Scientist: The target is a DUF4926 domain-containing protein from Eubacteriales, possibly just one domain of it: MLKLFDTVTLKNDDPETGVKAGTEGTIVDVLGNGKAFTVEFFDEDGNTIEASLYTEYTPAQLQKVETALTLT

The starting design is a 91-residue minibinder: MSRRRRRRERILELLSHFLQALRGFNVEVEESDDYVELIVRDSDDGKEVFRLYVDLDADDGESVELYMPEEPDSREKRLFNLLRRFKERIQ

A model of the two together, with the target as the first chain:
């Protein structure tokens, strides 16, 4: 379901990283054959929230962003 | 030959996924047997923001060019970081 470079949002606040629910991120690594993911979240200035790169996110924590784009 | 073909196929597959992350930008893709080049432009004014060149035969570290605008906005910073992740995946 989720794959490398998918755009996702965090479902619930993550107090360990400070990333808030609804923050948009991009999957940058797939772990355990899809059991967990590394997601790069960005702050409002566009900088990487570094703690997110060292956190494993599960599919249950993430919501895939479906874009209304007509790409081919 | 088969190693080059497999690396090319991997790069093109990763690129197809990566393009979905480039919302708000226009991406021009040029490919040949020997290289893939992406030119990323701001969709509003057409200005080139980034360029990524991948030489399919070269050492990975020498085959990639990435340029950051001098005063990037938050959207451009995010995109630059994602281009860096893509570069890491194809090396």
């Amino acid at each position: 379901m989720l794959k490398l470079f998918d755009t996702v949002t965090l479902k619930n606040d993550d107090p360990e990283t400070g990333v808030k629910a609804g923050t948009e991120g991009t999957i940058v690594d797939v772990l355990g054959n899809g059991k967990a993911f590394t997601v790069e979240f960005f702050d409002e200035d566009g900088n990487t929230i570094e703690a997110s790169l060292y956190t494993e996110y599960t599919p249950a924590q993430l919501q895939k962003v479906e874009t209304a784009l007509t790409l081919t | 030959m088969s190693r080059r073909r497999r690396r090319r196929e991997r790069i093109l597959e990763l690129l197809s996924h990566f393009l979905q992350a480039l919302r708000g930008f226009n991406v021009e893709v040029e490919e040949s047997d020997d290289y893939v080049e992406l030119i990323v432009r701001d969709s509003d004014d057409g200005k080139e923001v980034f360029r990524l060149y991948v030489d399919l035969d070269a050492d990975d570290g020498e085959s990639v060019e990435l340029y950051m605008p001098e005063e990037p906005d938050s959207r451009e910073k995010r995109l630059f970081n994602l281009l860096r992740r893509f570069k890491e995946r194809i090396q």

How does it sit?

Colleague: Nothing here was made or assayed, so structures and outcomes alike are predictions. The binder's first helix rests His17 and Phe18 on the target's Phe5, and its loop residue Arg23 pairs with the target's Glu24. Its second helix covers the target's Thr26, Phe42 and Gly46, with Arg85 and Arg89 forming salt bridges to the target's Glu40 and Asp29.

Scientist: In the first helix, Leu14 grazes the target's Leu4 and Phe5; in the second, Ser74 meets its Asp45. Would Leu14→Gly + Ser74→Thr give me a better binder?

Colleague: No, a worse one is predicted, with no reliable pose. Glycine may loosen the helix, though either mutation could be responsible.

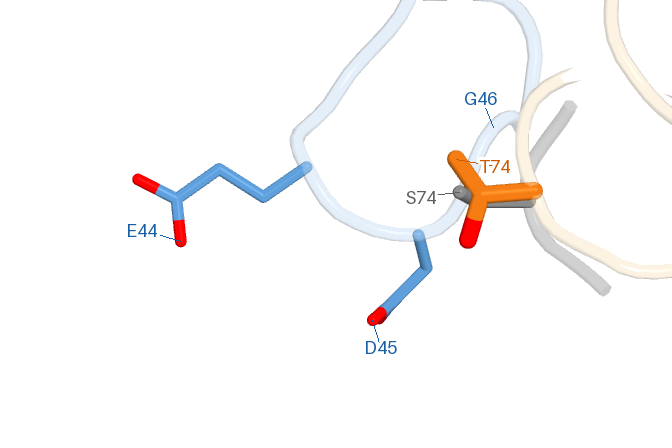
Ser74→Thr near the target's Glu44, Asp45 and Gly46, with the old side chain gray, the new one orange and target residues blue. These views use one predicted model apiece and draw its polar contacts as dashes; the text goes by what most predictions agree on, which may be fewer bonds.

Scientist: Besides its salt bridge, Arg23 touches the target's Thr67 and Leu69, while second-helix Asn81 lies against its Phe42. True or false: Arg23→Gln + Asn81→Arg changes binding very little.

Colleague: False; predicted binding deteriorates sharply, and the pose is uncertain. Glutamine cannot keep the charge pair, and arginine may crowd Phe42.

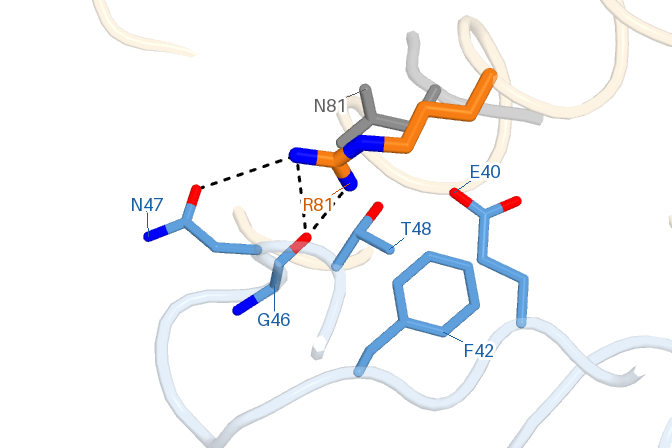
Asn81→Arg near the target's Glu40, Phe42 and Gly46.

Scientist: First-helix Gln20 brushes the target's Lys3 and Asp6, and second-helix Lys77 touches its Gly46. Can I order Gln20→Asn + Lys77→Arg without worrying about losing binding?

Colleague: Yes, predicted binding improves greatly, making this the parent sequence. Asn20 meets the target's Thr7 and Thr67 and hydrogen-bonds to its Val65 backbone, while Arg77 bonds to its Asp45 backbone. Either anchor could explain the gain.

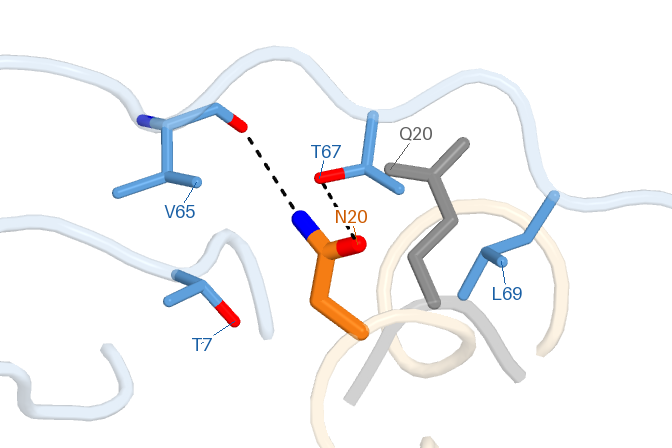
Gln20→Asn near the target's Thr7, Val65 and Thr67, with the old binder laid onto the new pose.

Scientist: Ser16, in the first helix, has no lasting target contact. What consequence does Ser16→Glu have?

Colleague: Predicted binding becomes stronger, so Glu16 joins the parent sequence. It only skims the target's Thr67, so contacts don't explain the gain.

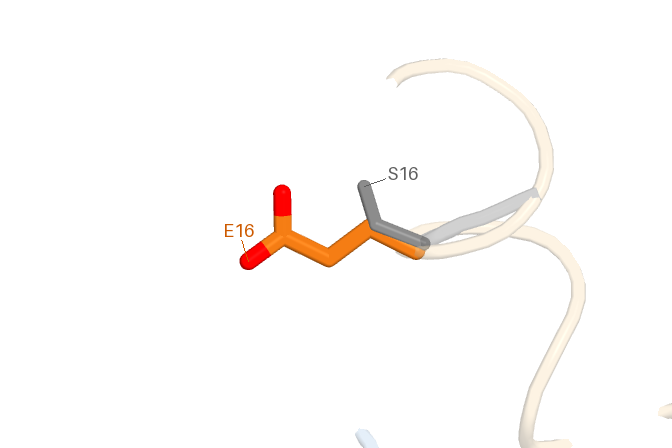
Ser16→Glu, with no target residue close enough to draw.

Scientist: Second-helix Leu82 nestles against the target's Thr26 and Phe42. Would Leu82→Met give me a better binder?

Colleague: No, a much worse one is expected. Met82 keeps only Phe42, and the binder's Asn20 and Arg89 lose hydrogen bonds to the target backbone. Branched leucine probably fits better than flexible methionine.

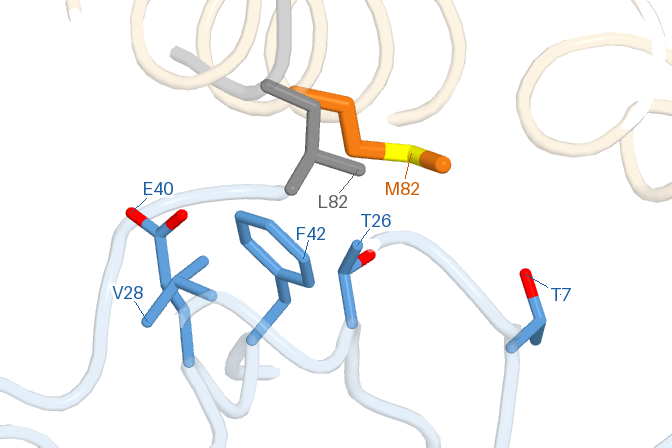
Leu82→Met near the target's Thr26, Val28 and Phe42.

Scientist: Leu14 now presses on the target's Phe5. Second-helix Arg78 lies on its Phe42 and bonds to its Gly46, backbone to backbone. True or false: Leu14→Tyr + Arg78→Trp changes binding very little.

Colleague: False; modelled binding falls steeply. Tyr14 adds the target's Leu4 and Trp78 keeps arginine's contacts, but the binder's His17 loses a hydrogen bond to the target's Asp6, and its Leu19 loses contacts too. The added bulk may unseat the binder.

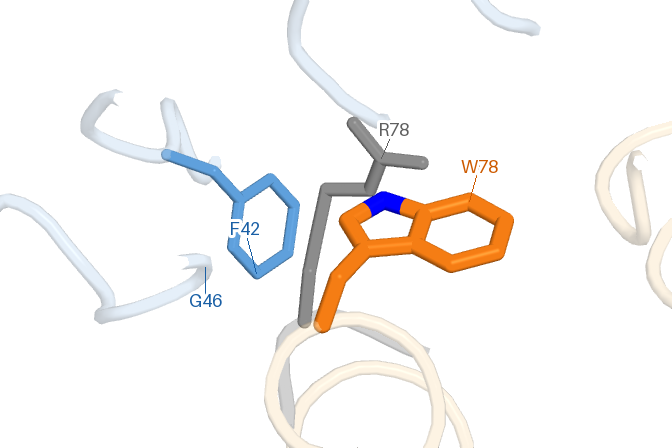
Arg78→Trp near the target's Phe42 and Gly46.

Scientist: Val27, in the binder's first strand, makes no steady contact. Can I order Val27→Leu without risking binding?

Colleague: Yes, predicted binding holds steady, and the parent sequence stays. Leu27 just reaches the target's Leu71, apparently too lightly to matter.

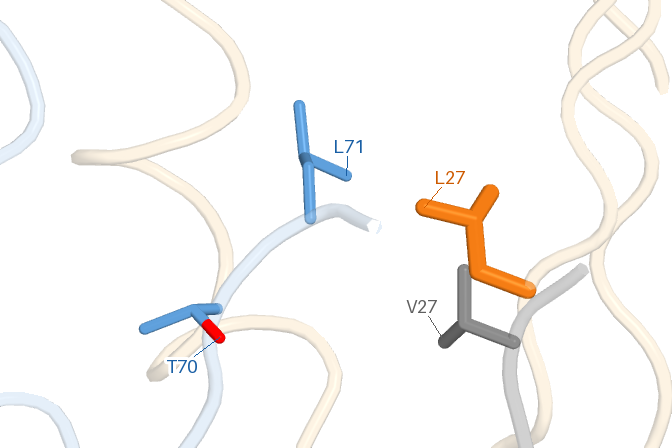
Val27→Leu near the target's Thr70 and Leu71.

Scientist: With Leu14 on the target's Phe5 and Val27 out of contact, what does Leu14→Tyr + Val27→Phe do?

Colleague: Predicted binding strengthens, and both enter the parent sequence. Tyr14 spans the target's Leu4 and Phe5, while Phe27 brushes its Leu69, Thr70 and Leu71. Either ring may help by covering nonpolar surface. This also casts suspicion on Trp78 for the earlier loss.

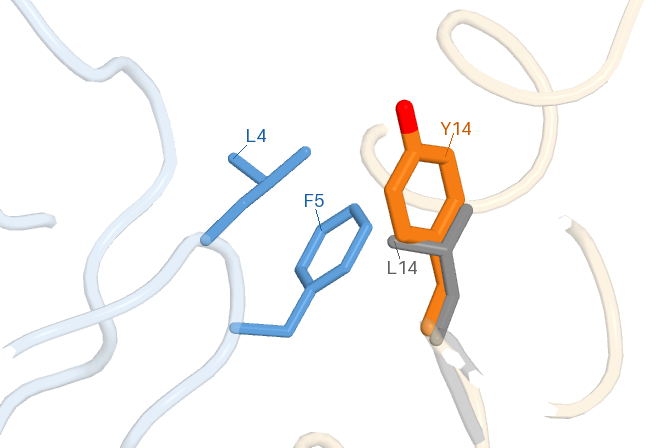
Leu14→Tyr near the target's Leu4 and Phe5.

Scientist: First-helix Leu15 rests on the target's Leu71, which Glu16 now grazes. Would Leu15→Tyr + Glu16→Leu give me a better binder?

Colleague: No, a far worse one is predicted. Neither new residue holds contact, the pose shifts, and the binder's His17 leaves the target's Lys3 and Phe5. Tyrosine may be too bulky, or the glutamate may be missed.

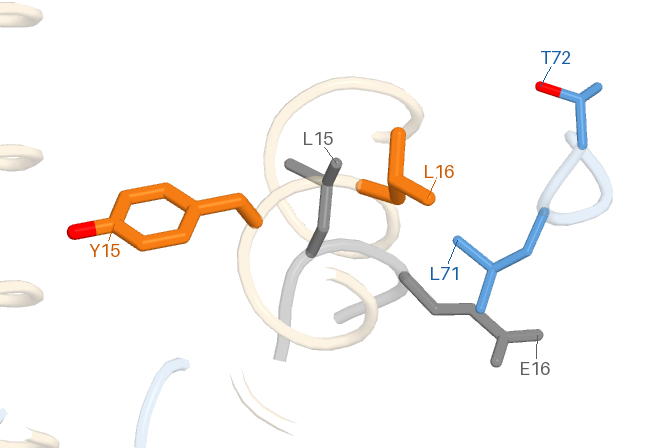
Leu15→Tyr + Glu16→Leu near the target's Leu71 and Thr72, with the old binder laid onto the new pose.

Scientist: Arg78 and Leu82 both lean on the target's Phe42. True or false: Arg78→His + Leu82→Phe changes binding very little.

Colleague: False; computed binding deteriorates badly, with no dependable pose. Rigid rings may fit poorly around Phe42, though their effects can't be separated.

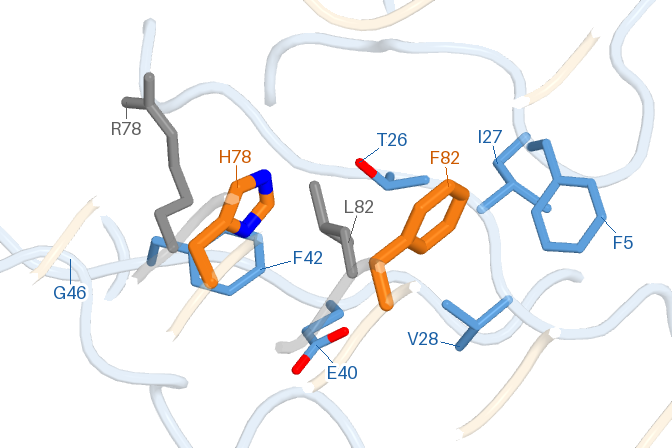
Arg78→His + Leu82→Phe near the target's Thr26, Phe42 and Gly46.

Scientist: Phe18 sits on the target's Phe5, and Arg77 bonds to its Asp45 backbone. Can I safely order Phe18→Val + Arg77→Glu?

Colleague: No, binding is predicted to drop a long way. Val18 still touches Phe5, but is smaller. Glu77 loses the hydrogen bond and brings negative charge to an acidic loop. Both could contribute.

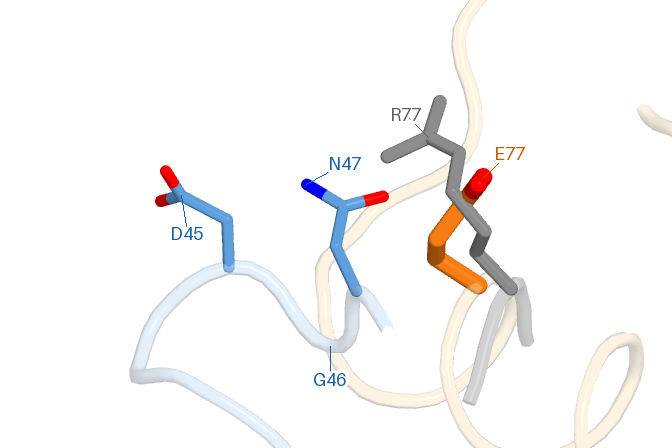
Arg77→Glu near the target's Asp45, Gly46 and Asn47.

Scientist: Asn20 touches the target's Thr7 and hydrogen-bonds to its Thr67 and Val65 backbone. What consequence does Asn20→Gln have?

Colleague: Essentially none is predicted, so Asn20 stays. Gln20 loses the Val65 bond but keeps Thr7 and the Thr67 bond. Either amide seems to serve, hinting that Arg77 mattered more in their shared gain.

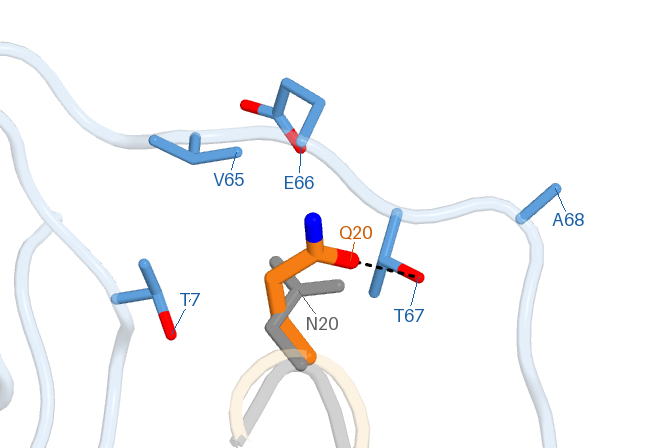
Asn20→Gln near the target's Thr7, Val65 and Thr67.

Scientist: Phe18 covers the target's Phe5, and Arg78 engages its Phe42 and Gly46. Would Phe18→Met + Arg78→Ile give me a better binder?

Colleague: No, a much worse one is modelled. Both keep their neighbours, but the backbone bond to Gly46 disappears and first-helix contacts loosen. Isoleucine's branching may disturb the backbone, or methionine may replace the ring poorly.

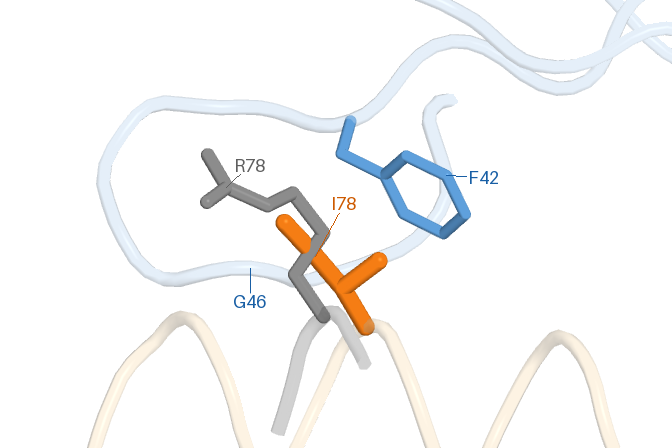
Arg78→Ile near the target's Phe42 and Gly46.

Scientist: Asn20 holds the target's Val65 and Thr67. Arg89 lies along its Leu4 and Phe5, bonds to its Val28 backbone and pairs with its Asp29. True or false: Asn20→Gln + Arg89→Met changes binding very little.

Colleague: False; predicted binding declines heavily. Met89 keeps the packing but neither polar link, and Gln20 bonds to the target's Lys3 instead. Since Gln20 alone was tolerated, losing arginine is the likely cause.

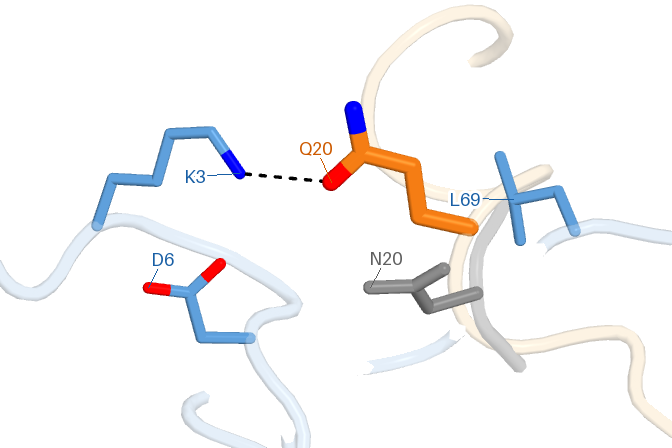
Asn20→Gln near the target's Lys3, Asp6 and Leu69, with the old binder laid onto the new pose.

Scientist: Leu15 meets the target's Leu71, and first-helix Leu19 spans its Leu69 to Leu71. Can I order Leu15→Phe + Leu19→Ile without losing binding?

Colleague: No, a large drop is expected. Both positions lose steady contact, and the binder's His17 and Asn20 lose hydrogen bonds. Shape seems to matter here beyond hydrophobicity.

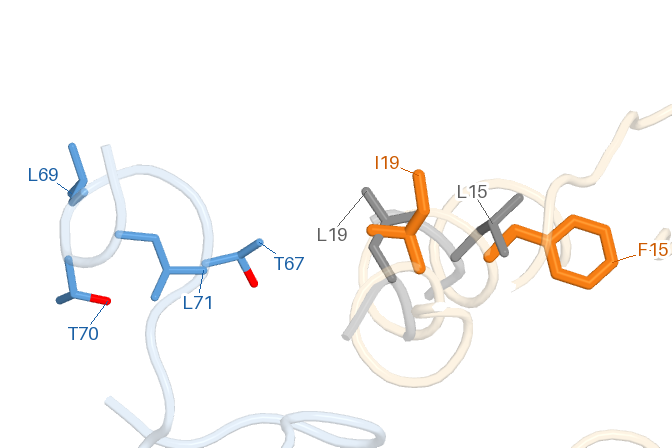
Leu15→Phe + Leu19→Ile near the target's Leu69, Thr70 and Leu71.

Scientist: Tyr14 covers the target's Leu4 and Phe5, while His17 touches its Lys3 and Phe5 and bonds to its Asp6. What does Tyr14→Ile + His17→Leu do?

Colleague: Predicted binding becomes far weaker. Ile14 hardly reaches Phe5, and Leu17 settles on the target's Lys3 and Leu4, unable to bond to Asp6. Either loss may loosen the first helix's grip.

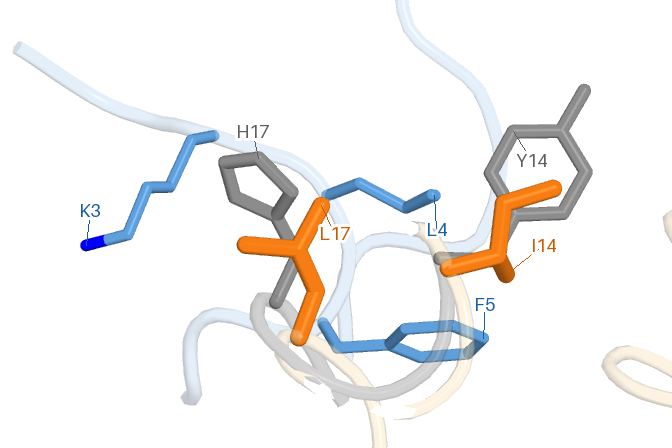
Tyr14→Ile + His17→Leu near the target's Lys3, Leu4 and Phe5, with the old binder laid onto the new pose.

Scientist: First-helix Leu12 contacts the target's Leu71, and Phe27 skims its Leu69 to Leu71. Would Leu12→Ile + Phe27→Tyr give me a better binder?

Colleague: No, an equivalent one is predicted, so the parent sequence stays. Ile12 keeps Leu71, and Tyr27 hydrogen-bonds to the target's Thr70 backbone, perhaps merely replacing water.

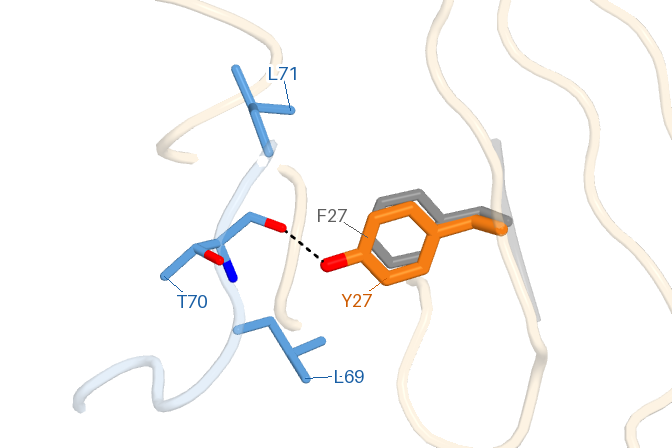
Phe27→Tyr near the target's Leu69, Thr70 and Leu71.

Scientist: Which design comes out best?

Colleague: The one carrying Leu14→Tyr + Ser16→Glu + Gln20→Asn + Val27→Phe + Lys77→Arg, with a confident interface and far better predicted binding than the start: MSRRRRRRERILEYLEHFLNALRGFNFEVEESDDYVELIVRDSDDGKEVFRLYVDLDADDGESVELYMPEEPDSRERRLFNLLRRFKERIQ

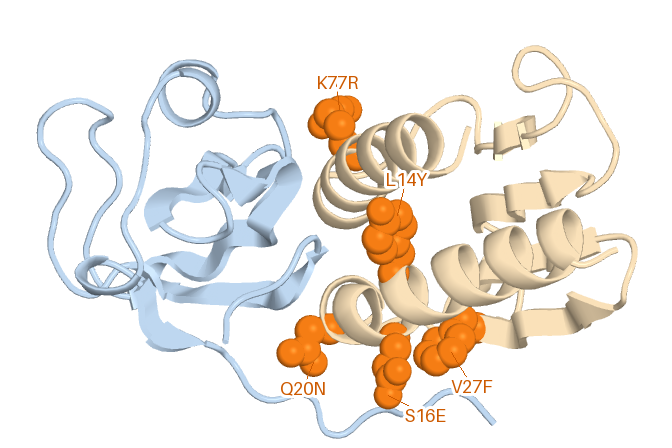
The final complex, target pale blue and binder pale orange, with side chains that differ from the start as orange spheres.

Scientist: What does this target want from a binder?

Colleague: The predictions favor the binder's Tyr14, His17 and Phe18 around the target's Phe5, with histidine bonding to the target's Asp6. They favor leucines at binder positions 15 and 19 against the target's tail, and at 82 between its Thr26 and Phe42. Binder arginines at 23, 85 and 89 pair with target acids, while those at 77 and 78 hold the loop around the target's Gly46. Binder position 20 takes either amide, 16 favors glutamate over serine, and 12 and 27 allow some latitude.

They argue against methionine at 82 and losing Arg89. Glycine at 14, rings at 15 or 82, an acid at 77 and replacing Arg78 also look risky, though that evidence comes only from paired mutations.